The target is ribosomal protein S7 from Cephaleuros, possibly a single domain of it.

Target sequence: MLQLKEITKQNPIEILEKAVQNASPTVEVKAKRIGGAVYQVPIKVARPRAQTLALRWILMETKSKSRKSIVLNLSNGILEASKGSGLAIRKKEELHRAAEAN

Starting minibinder sequence: SEEEEEFEEIEAKAIIRLIIRQIAWKMIPKAVESLIKIIEGGEGESDEKWRKKAEKAAETIINNATFIIELMDEEEEEEEELEEEEEQ

Backbone model:
Amino acid sequence: MLQLKEITKQNPIEILEKAVQNASPTVEVKAKRIGGAVYQVPIKVARPRAQTLALRWILMETKSKSRKSIVLNLSNGILEASKGSGLAIRKKEELHRAAEAN
Amino acid sequence: SEEEEEFEEIEAKAIIRLIIRQIAWKMIPKAVESLIKIIEGGEGESDEKWRKKAEKAAETIINNATFIIELMDEEEEEEEELEEEEEQ
Repeated sequence: MLQLKEITKQNPIEILEKAVQNASPTVEVKAKRIGGAVYQVPIKVARPRAQTLALRWILMETKSKSRKSIVLNLSNGILEASKGSGLAIRKKEELHRAAEAN
Repeated sequence: SEEEEEFEEIEAKAIIRLIIRQIAWKMIPKAVESLIKIIEGGEGESDEKWRKKAEKAAETIINNATFIIELMDEEEEEEEELEEEEEQ
């Protein structure tokens, strides 16, 4: 309920755009085989793929929570991402850490 | 020729995927706006009708987002298959 009130006070399209932007990665790793070893090579992420990854991670939090209210889970996931927090942001940061380590 | 027909099928598949992806990306903001309006206006309807409308809007968001994600996964699988064929 409190999360829904925050959403209703702001422009929902701007909240969605901010959520996707915050959860969109700029780099990722791609596994490459060199000889007999597999290496993780950092590559830039194109914007369409970055936005799709952001959607995936926002939905992951929605699906991983309880089955009580899909409305509340989805709204909270979007709102948290728009504020720069939540599972989607942690997934983006994890991907960036992996890219930096390689 | 067979090569021309194969290129036409590949181009048609890419065009269809582009159109579907564009439609899905347009539906998500509309469904989010609808969900917020339902939340704002829910006091004017029964709790059951409000809940059903909100759930339908949320399902629309999830279904369209899932469709976009699945298209990306399919495209990646096809790219991996092409790379494997080139290595042979």

Every effect reported here rests on how a structure prediction model judged the interface, so structures and outcomes alike are computed, not measured.

The first round put glutamine in place of Met72, in the binder's second helix, and predicted affinity rose. Methionine had rested against the target's Arg49, Thr52 and Leu53. Glutamine kept Arg49 and Thr52 but traded Leu53 for Pro48. It is similar in length to methionine and ends in a polar amide, which may suit this partly polar surface better. Contacts also shifted elsewhere: the binder's Ile28, Pro29 and Ala65 picked up the target's Leu16, Ile13 and Leu55, respectively, while its Ile36 and Glu40 let go of Thr8 and its Ile39 of Leu4. The gain may therefore reflect a wider resettling of the binder. Gln72 was carried forward.

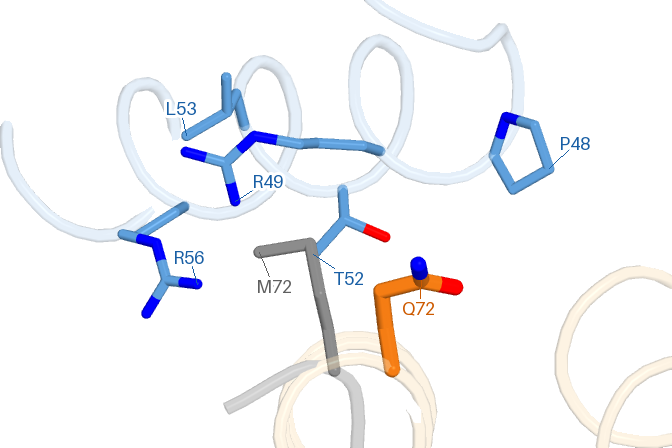
Glutamine (orange) in place of the binder's Met72 (gray), with the target's Pro48, Arg49, Thr52, Leu53 and Arg56 in blue. Throughout, dashed lines are the polar contacts of just the one model drawn; the description keeps to bonds found in a majority of the models.

Methionine in place of Arg21, in the first helix, brought a predicted loss against the best design so far. Neither side chain had a steady contact with the target, so the position's own contacts did not explain the result. Farther along the helix, however, the binder's Ile28 and Pro29 both came away from the target's Leu16, hinting at an indirect effect on how the helix sat. Arg21 stayed.

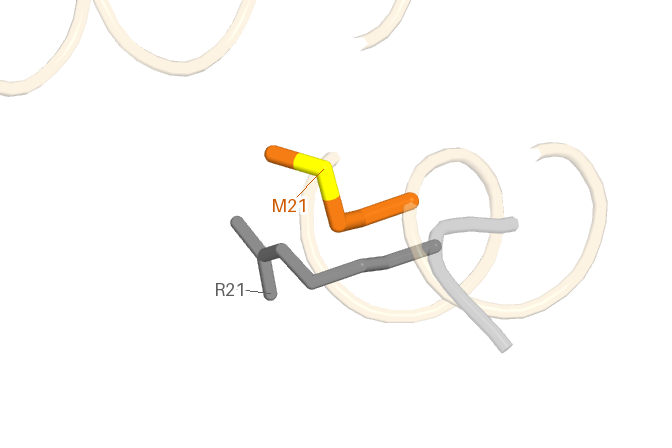
Methionine in place of the binder's Arg21, with no target residue near enough to be drawn.

With phenylalanine in place of Ile36, also in the first helix, the design was more likely to bind, by the model. Isoleucine had reached only the target's Pro12. The ring kept that contact and extended to Ile15, Ser75 and Ile78, bridging two parts of the target's helical surface. A larger nonpolar side chain probably helped by covering a mostly hydrophobic patch that isoleucine had left open. Phe36 joined Gln72 in the best design so far.

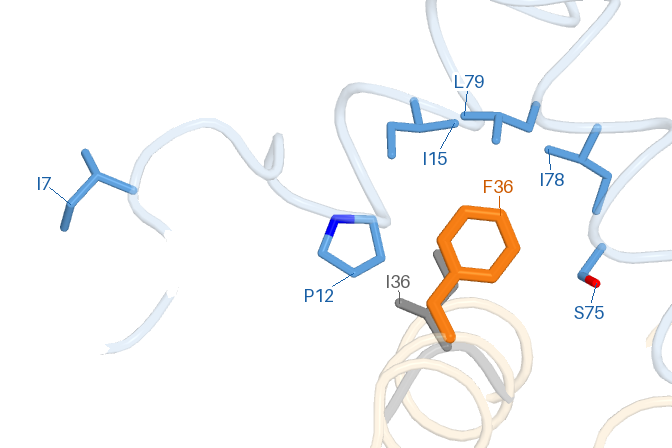
Phenylalanine in place of the binder's Ile36, among the target's Ile7, Pro12, Ile15, Ser75, Ile78 and Leu79.

Next came tryptophan in place of Asp73, in the second helix, and predicted affinity fell. Aspartate had formed a salt bridge, a pairing of opposite charges, with the target's Arg56. Tryptophan made no lasting contact, and the binder's Ala65 also lost touch with the target's Leu55. An aromatic ring can stack on arginine, but here it apparently offered nothing to replace the charge pair. Asp73 was kept.

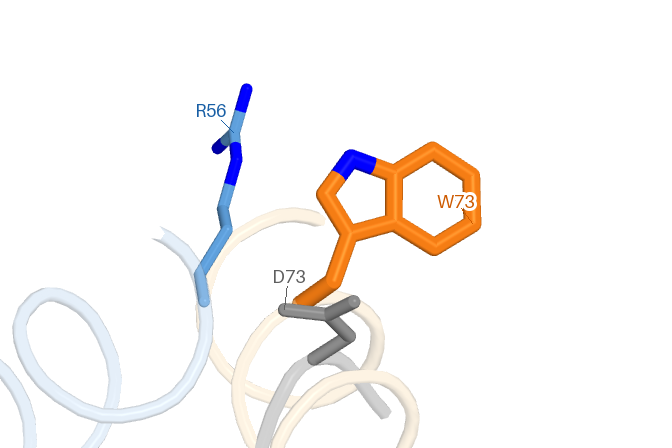
Tryptophan in place of the binder's Asp73, beside the target's Arg56.

Methionine in place of Glu33, in the first helix, left predicted affinity about the same. Glutamate had only grazed the target's Pro12 and Ile13, whereas methionine lay against both. A flexible nonpolar chain is a reasonable match for such residues, but closer contact brought no clear benefit, perhaps because the position lay at the edge of the interface. The substitution was not adopted.

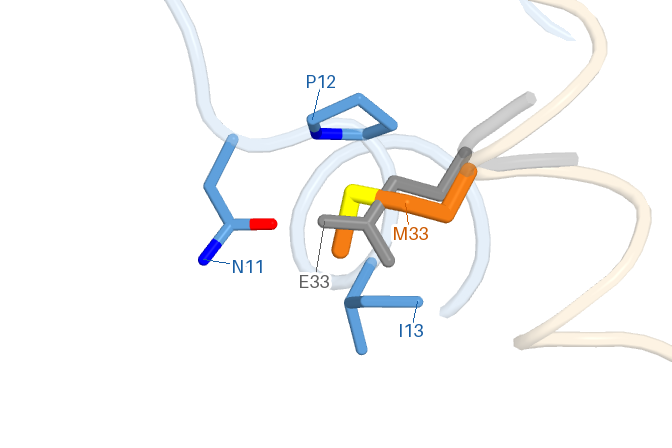
Methionine in place of the binder's Glu33, near the target's Asn11, Pro12 and Ile13.

Leucine in place of Ile69, in the second helix, produced a large predicted loss. Isoleucine had nestled against the target's Thr52, Leu55 and Arg56. Leucine held on to Thr52 and Arg56 but missed Leu55, and the binder's Gln72, a turn away, lost Pro48 and Arg49. The two side chains have the same atoms, but isoleucine branches closer to the backbone. That shape seems to have mattered both for reaching Leu55 and for seating the neighboring part of the helix. Ile69 remained.

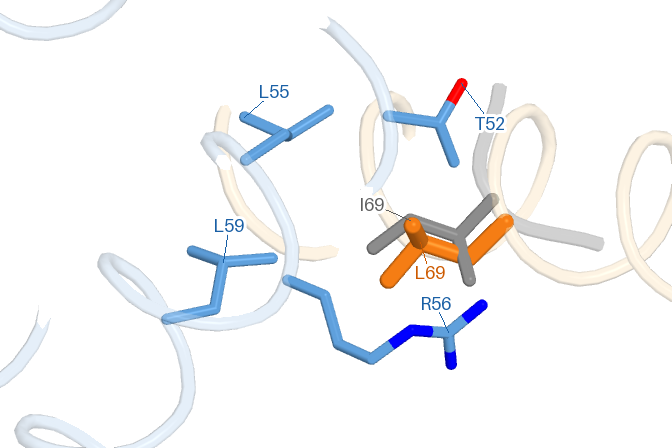
Leucine in place of the binder's Ile69, with the target's Thr52, Leu55, Arg56 and Leu59.

The following round tried leucine in place of Ile39, in the first helix, with no clear predicted change. Leucine preserved isoleucine's contact with the target's Val71 and added Leu4, while the binder's Phe36 gained Ile7. The same exchange that had been so costly at position 69 was tolerated here, suggesting a looser site where either nonpolar shape would serve. The best design so far kept Ile39.

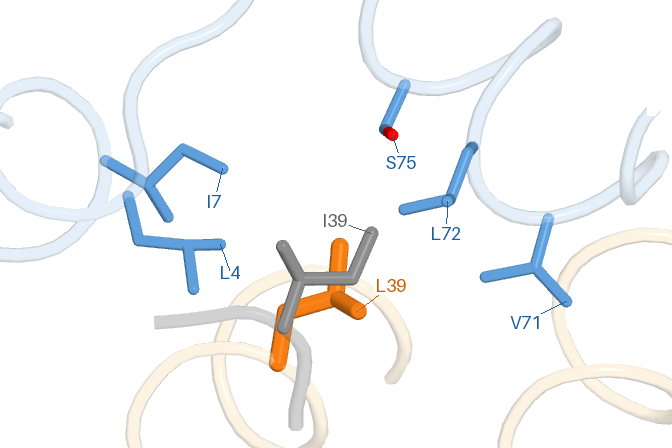
Leucine in place of the binder's Ile39, near the target's Leu4, Ile7, Val71, Leu72 and Ser75.

Arginine in place of Glu33 made the design neither more nor less likely to bind, by the model. Where glutamate had brushed the target's Pro12 and Ile13, arginine leaned on Ile13. Neither of those residues is charged, which may be why reversing the binder's charge here counted for so little. Glu33 was left as it was.

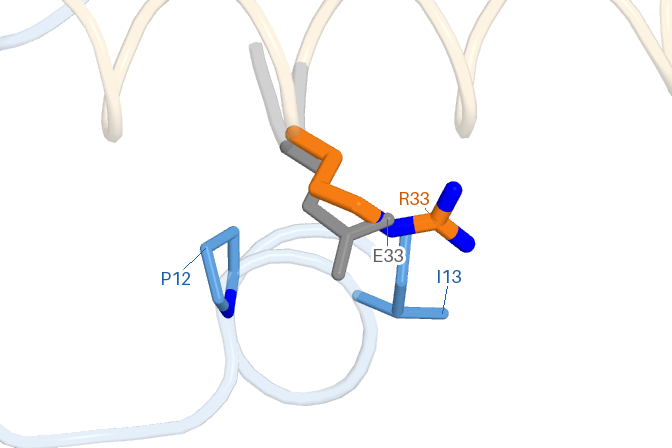
Arginine in place of the binder's Glu33, next to the target's Pro12 and Ile13.

When tyrosine was put in place of Glu76, in the second helix, predicted affinity dropped. Glutamate had both lain against the target's Arg49 and formed a salt bridge with it. Tyrosine maintained the touch but could not supply the charge. Although the binder's Ile68 gained the target's Thr52, its Ala65 and Ile69 lost Leu55 and its Gln72 lost Pro48. The salt bridge may thus have helped hold this whole stretch of helix in position. Glu76 was retained.

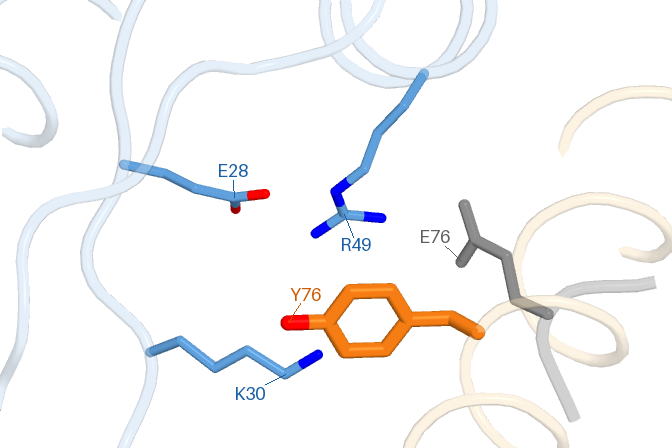
Tyrosine in place of the binder's Glu76, with the target's Glu28, Lys30 and Arg49.

Predicted affinity held roughly steady with leucine in place of Val32, in the first helix. Valine had touched the target's Pro12 and Leu16, and the longer leucine touched Pro12 and Ile78. Elsewhere, the binder's Ile39 gained Thr8 and its Ile62 gained Leu59, but its Phe36 lost Ser75. This looked like an even trade among largely nonpolar contacts, and Val32 stayed.

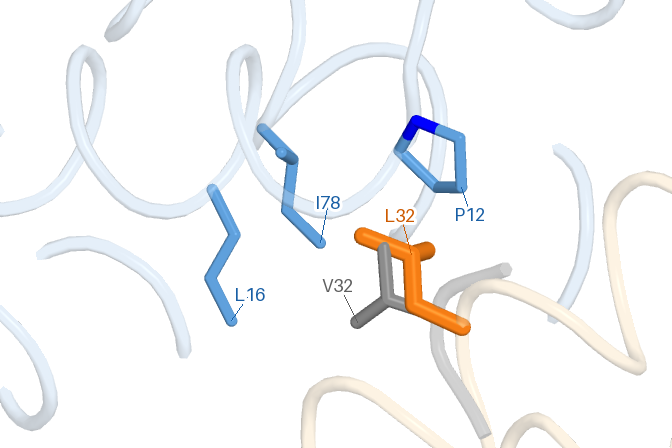
Leucine in place of the binder's Val32, facing the target's Pro12, Leu16 and Ile78.

Lysine in place of Glu33 gave neither a predicted gain nor a predicted loss. Like glutamate, it only skimmed the target's Pro12 and Ile13. Its charged tip could presumably stay in water, which fitted the picture of an exposed position with little preference for either charge. Lysine was not carried forward.

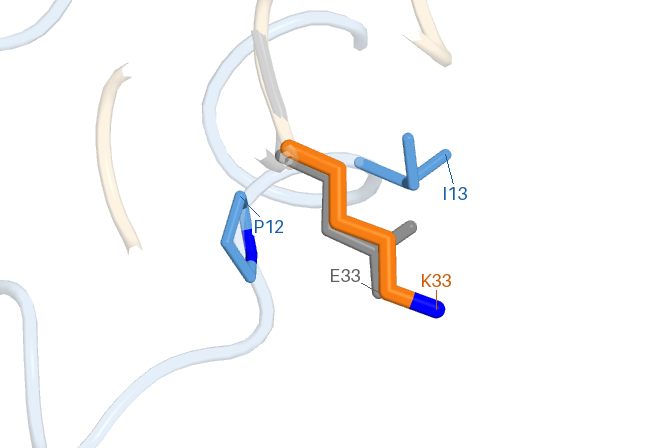
Lysine in place of the binder's Glu33, alongside the target's Pro12 and Ile13.

With valine in place of Ile28, in the first helix, the design was less likely to bind, by the model. Isoleucine had sat against the target's Leu16, and valine, one carbon shorter, scarcely reached it. Both side chains are nonpolar and branch near the backbone, so length was the likely difference. Ile28 was kept.

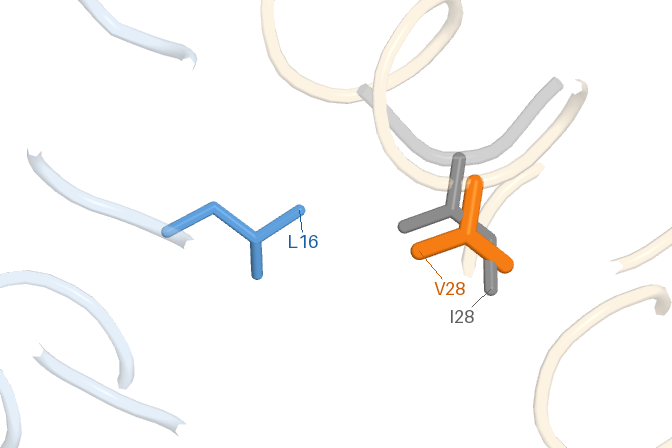
Valine in place of the binder's Ile28, opposite the target's Leu16.

Isoleucine in place of Glu55, in the second helix, made little difference to predicted affinity. Old and new side chains alike made only glancing contact with the target's Val71, although the binder's Ile62 did pick up Leu59. A nonpolar side chain helps mainly when it is buried against a partner, and this one probably stood too far off. Glu55 remained in the design.

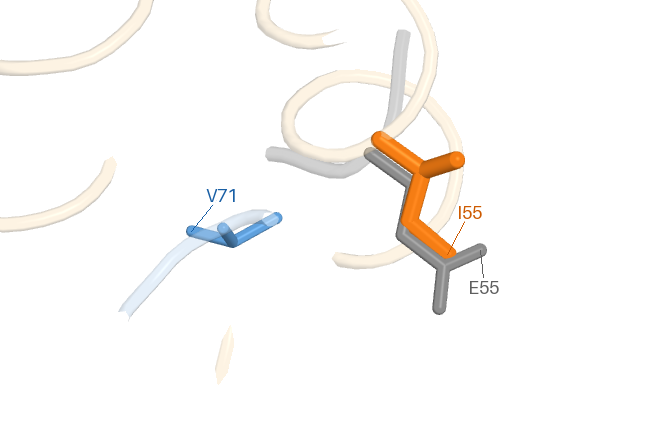
Isoleucine in place of the binder's Glu55, near the target's Val71.

Another round placed asparagine in place of Ile61, in the second helix, and predicted affinity fell sharply. Isoleucine had pressed against the target's Leu74. With asparagine, the model could not place the binder with confidence, so no new contacts could be read. A plausible explanation is that a polar amide, which needs hydrogen-bonding partners, fitted poorly in a hydrophobic spot on which the binding arrangement depended. Ile61 stayed.

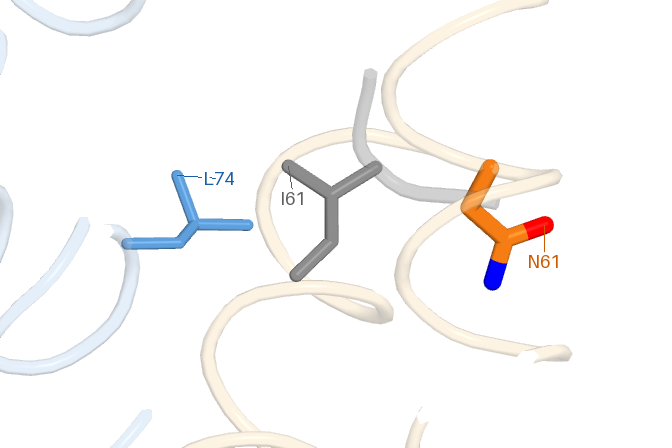
Asparagine in place of the binder's Ile61, with the variant laid onto the earlier design's pose beside the target's Leu74.

Asparagine in place of Gln72 led to a predicted loss. Glutamine had lain along the target's Pro48, Arg49 and Thr52. The shorter asparagine instead formed hydrogen bonds to the backbone of Pro48 and to Thr52, and the binder's Phe36 gained Ile7. New hydrogen bonds need not be a net benefit, since the groups involved give up bonds to water. Taken with the earlier methionine, this suggested that the site preferred a polar end on a chain long enough to lie against the target. Gln72 was retained.

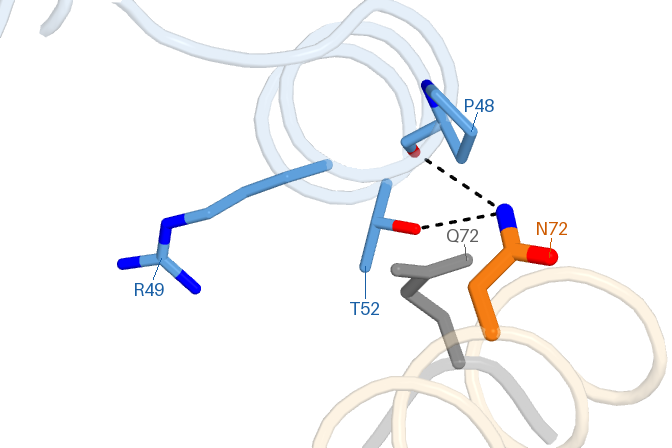
Asparagine in place of the binder's Gln72, with the target's Pro48, Arg49 and Thr52.

Leucine in place of Ala54, in the second helix, lowered predicted affinity. Both residues touched the target's Val71, but with leucine present the binder's Ile39 no longer did. The larger side chain may have crowded a spot where the binder's two helices met the same target residue, displacing a neighbor without finding a new partner. Ala54 was left in place.

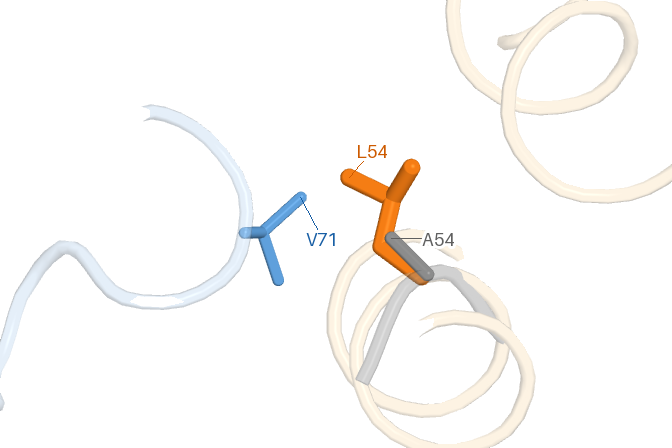
Leucine in place of the binder's Ala54, against the target's Val71.

Lysine in place of Asp73 made binding less likely, by the model. The salt bridge to the target's Arg56 vanished, and lysine found no stable partner. The binder's Ile68 and Ile69 also lost the target's Leu55, and its Gln72 lost Pro48. Repulsion between positive charges may have contributed, but uncharged tryptophan had also fared worse, so the missing negative charge was the simplest shared explanation. Asp73 again stayed.

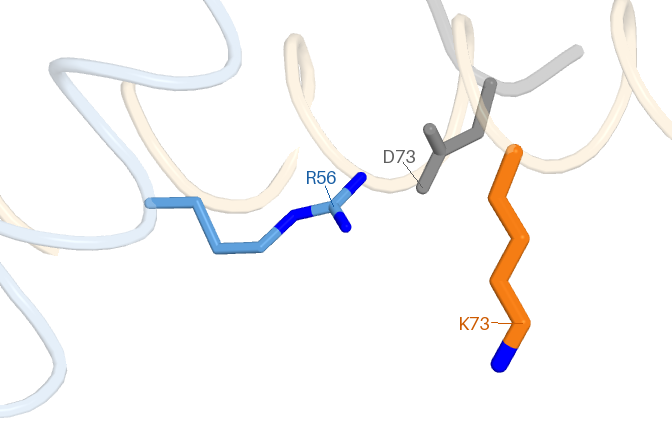
Lysine in place of the binder's Asp73, near the target's Arg56.

With histidine in place of Glu33, predicted affinity was essentially unchanged. The ring settled on the target's Pro12 and Ile13 more fully than glutamate had, and the binder's Phe36 gained Ile7. Acidic, basic, nonpolar and aromatic side chains had now all fared alike here, implying that contact from this position contributed little. Glu33 was kept.

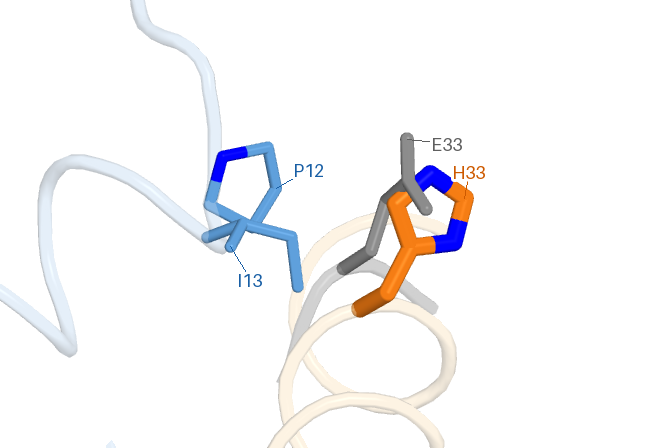
Histidine in place of the binder's Glu33, by the target's Pro12 and Ile13.

Alanine in place of Pro29, in the first helix, yielded a predicted gain. Proline had rested on the target's Leu16, while alanine only lightly touched Ile13 and Leu16, so direct contact did not account for the improvement. A turn earlier, however, the binder's Trp25 gained the target's Val20. Proline lacks the backbone hydrogen that a regular helix uses for bonding, whereas alanine favors helices. The substitution may therefore have let the helix adopt a shape that seated Trp25 better. Ala29 was carried forward.

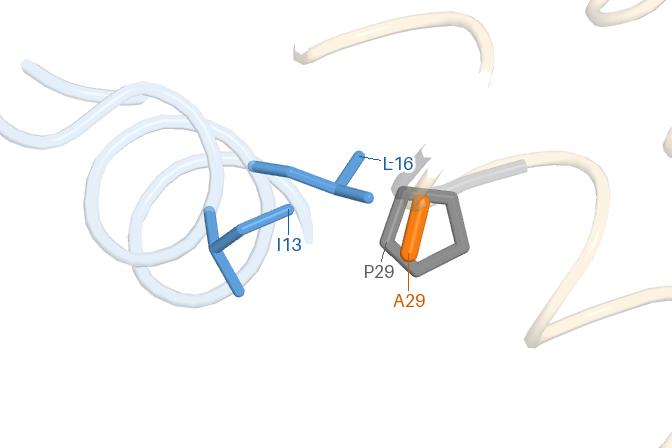
Alanine in place of the binder's Pro29, near the target's Ile13 and Leu16.

The best design overall combined Ala29, Phe36 and Gln72. Its predicted affinity was far above that of the starting design, and its interface was modelled with confidence.

Final minibinder sequence: SEEEEEFEEIEAKAIIRLIIRQIAWKMIAKAVESLFKIIEGGEGESDEKWRKKAEKAAETIINNATFIIELQDEEEEEEEELEEEEEQ

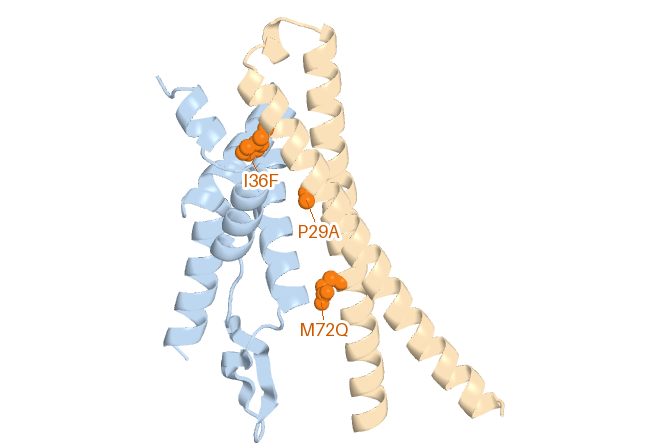
The whole final complex, with the target pale blue, the binder pale orange and the side chains that differ from the start as orange spheres.

For this target, the predictions favored two helices presenting closely fitted nonpolar side chains, backed by acidic residues facing the target's arginines. On the binder's first helix, that meant an aromatic ring at 36 to span the target's Pro12, Ile15, Ser75 and Ile78, enough length at 28 to reach Leu16, and alanine over proline at 29. The binder's Trp25 lay on Val20, Gln51 and Leu55, though its importance was never tested. On the second helix, the predictions favored isoleucine at 61 against the target's Leu74, isoleucine at 69 against Thr52, Leu55 and Arg56, and a small residue at 54 beside Val71. They also favored glutamine at 72 along Pro48, Arg49 and Thr52, with the binder's Asp73 and Glu76 paired with Arg56 and Arg49, respectively.

The largest predicted losses came from making binder position 61 polar and changing the branching at 69. The predictions also argued against removing either acidic partner, shortening 28 or 72, enlarging 54, or putting methionine in place of Arg21 despite its lack of steady contact. Positions 32, 33, 39 and 55 tolerated the substitutions tried without a predicted gain, so added contact alone was not enough to make a better design.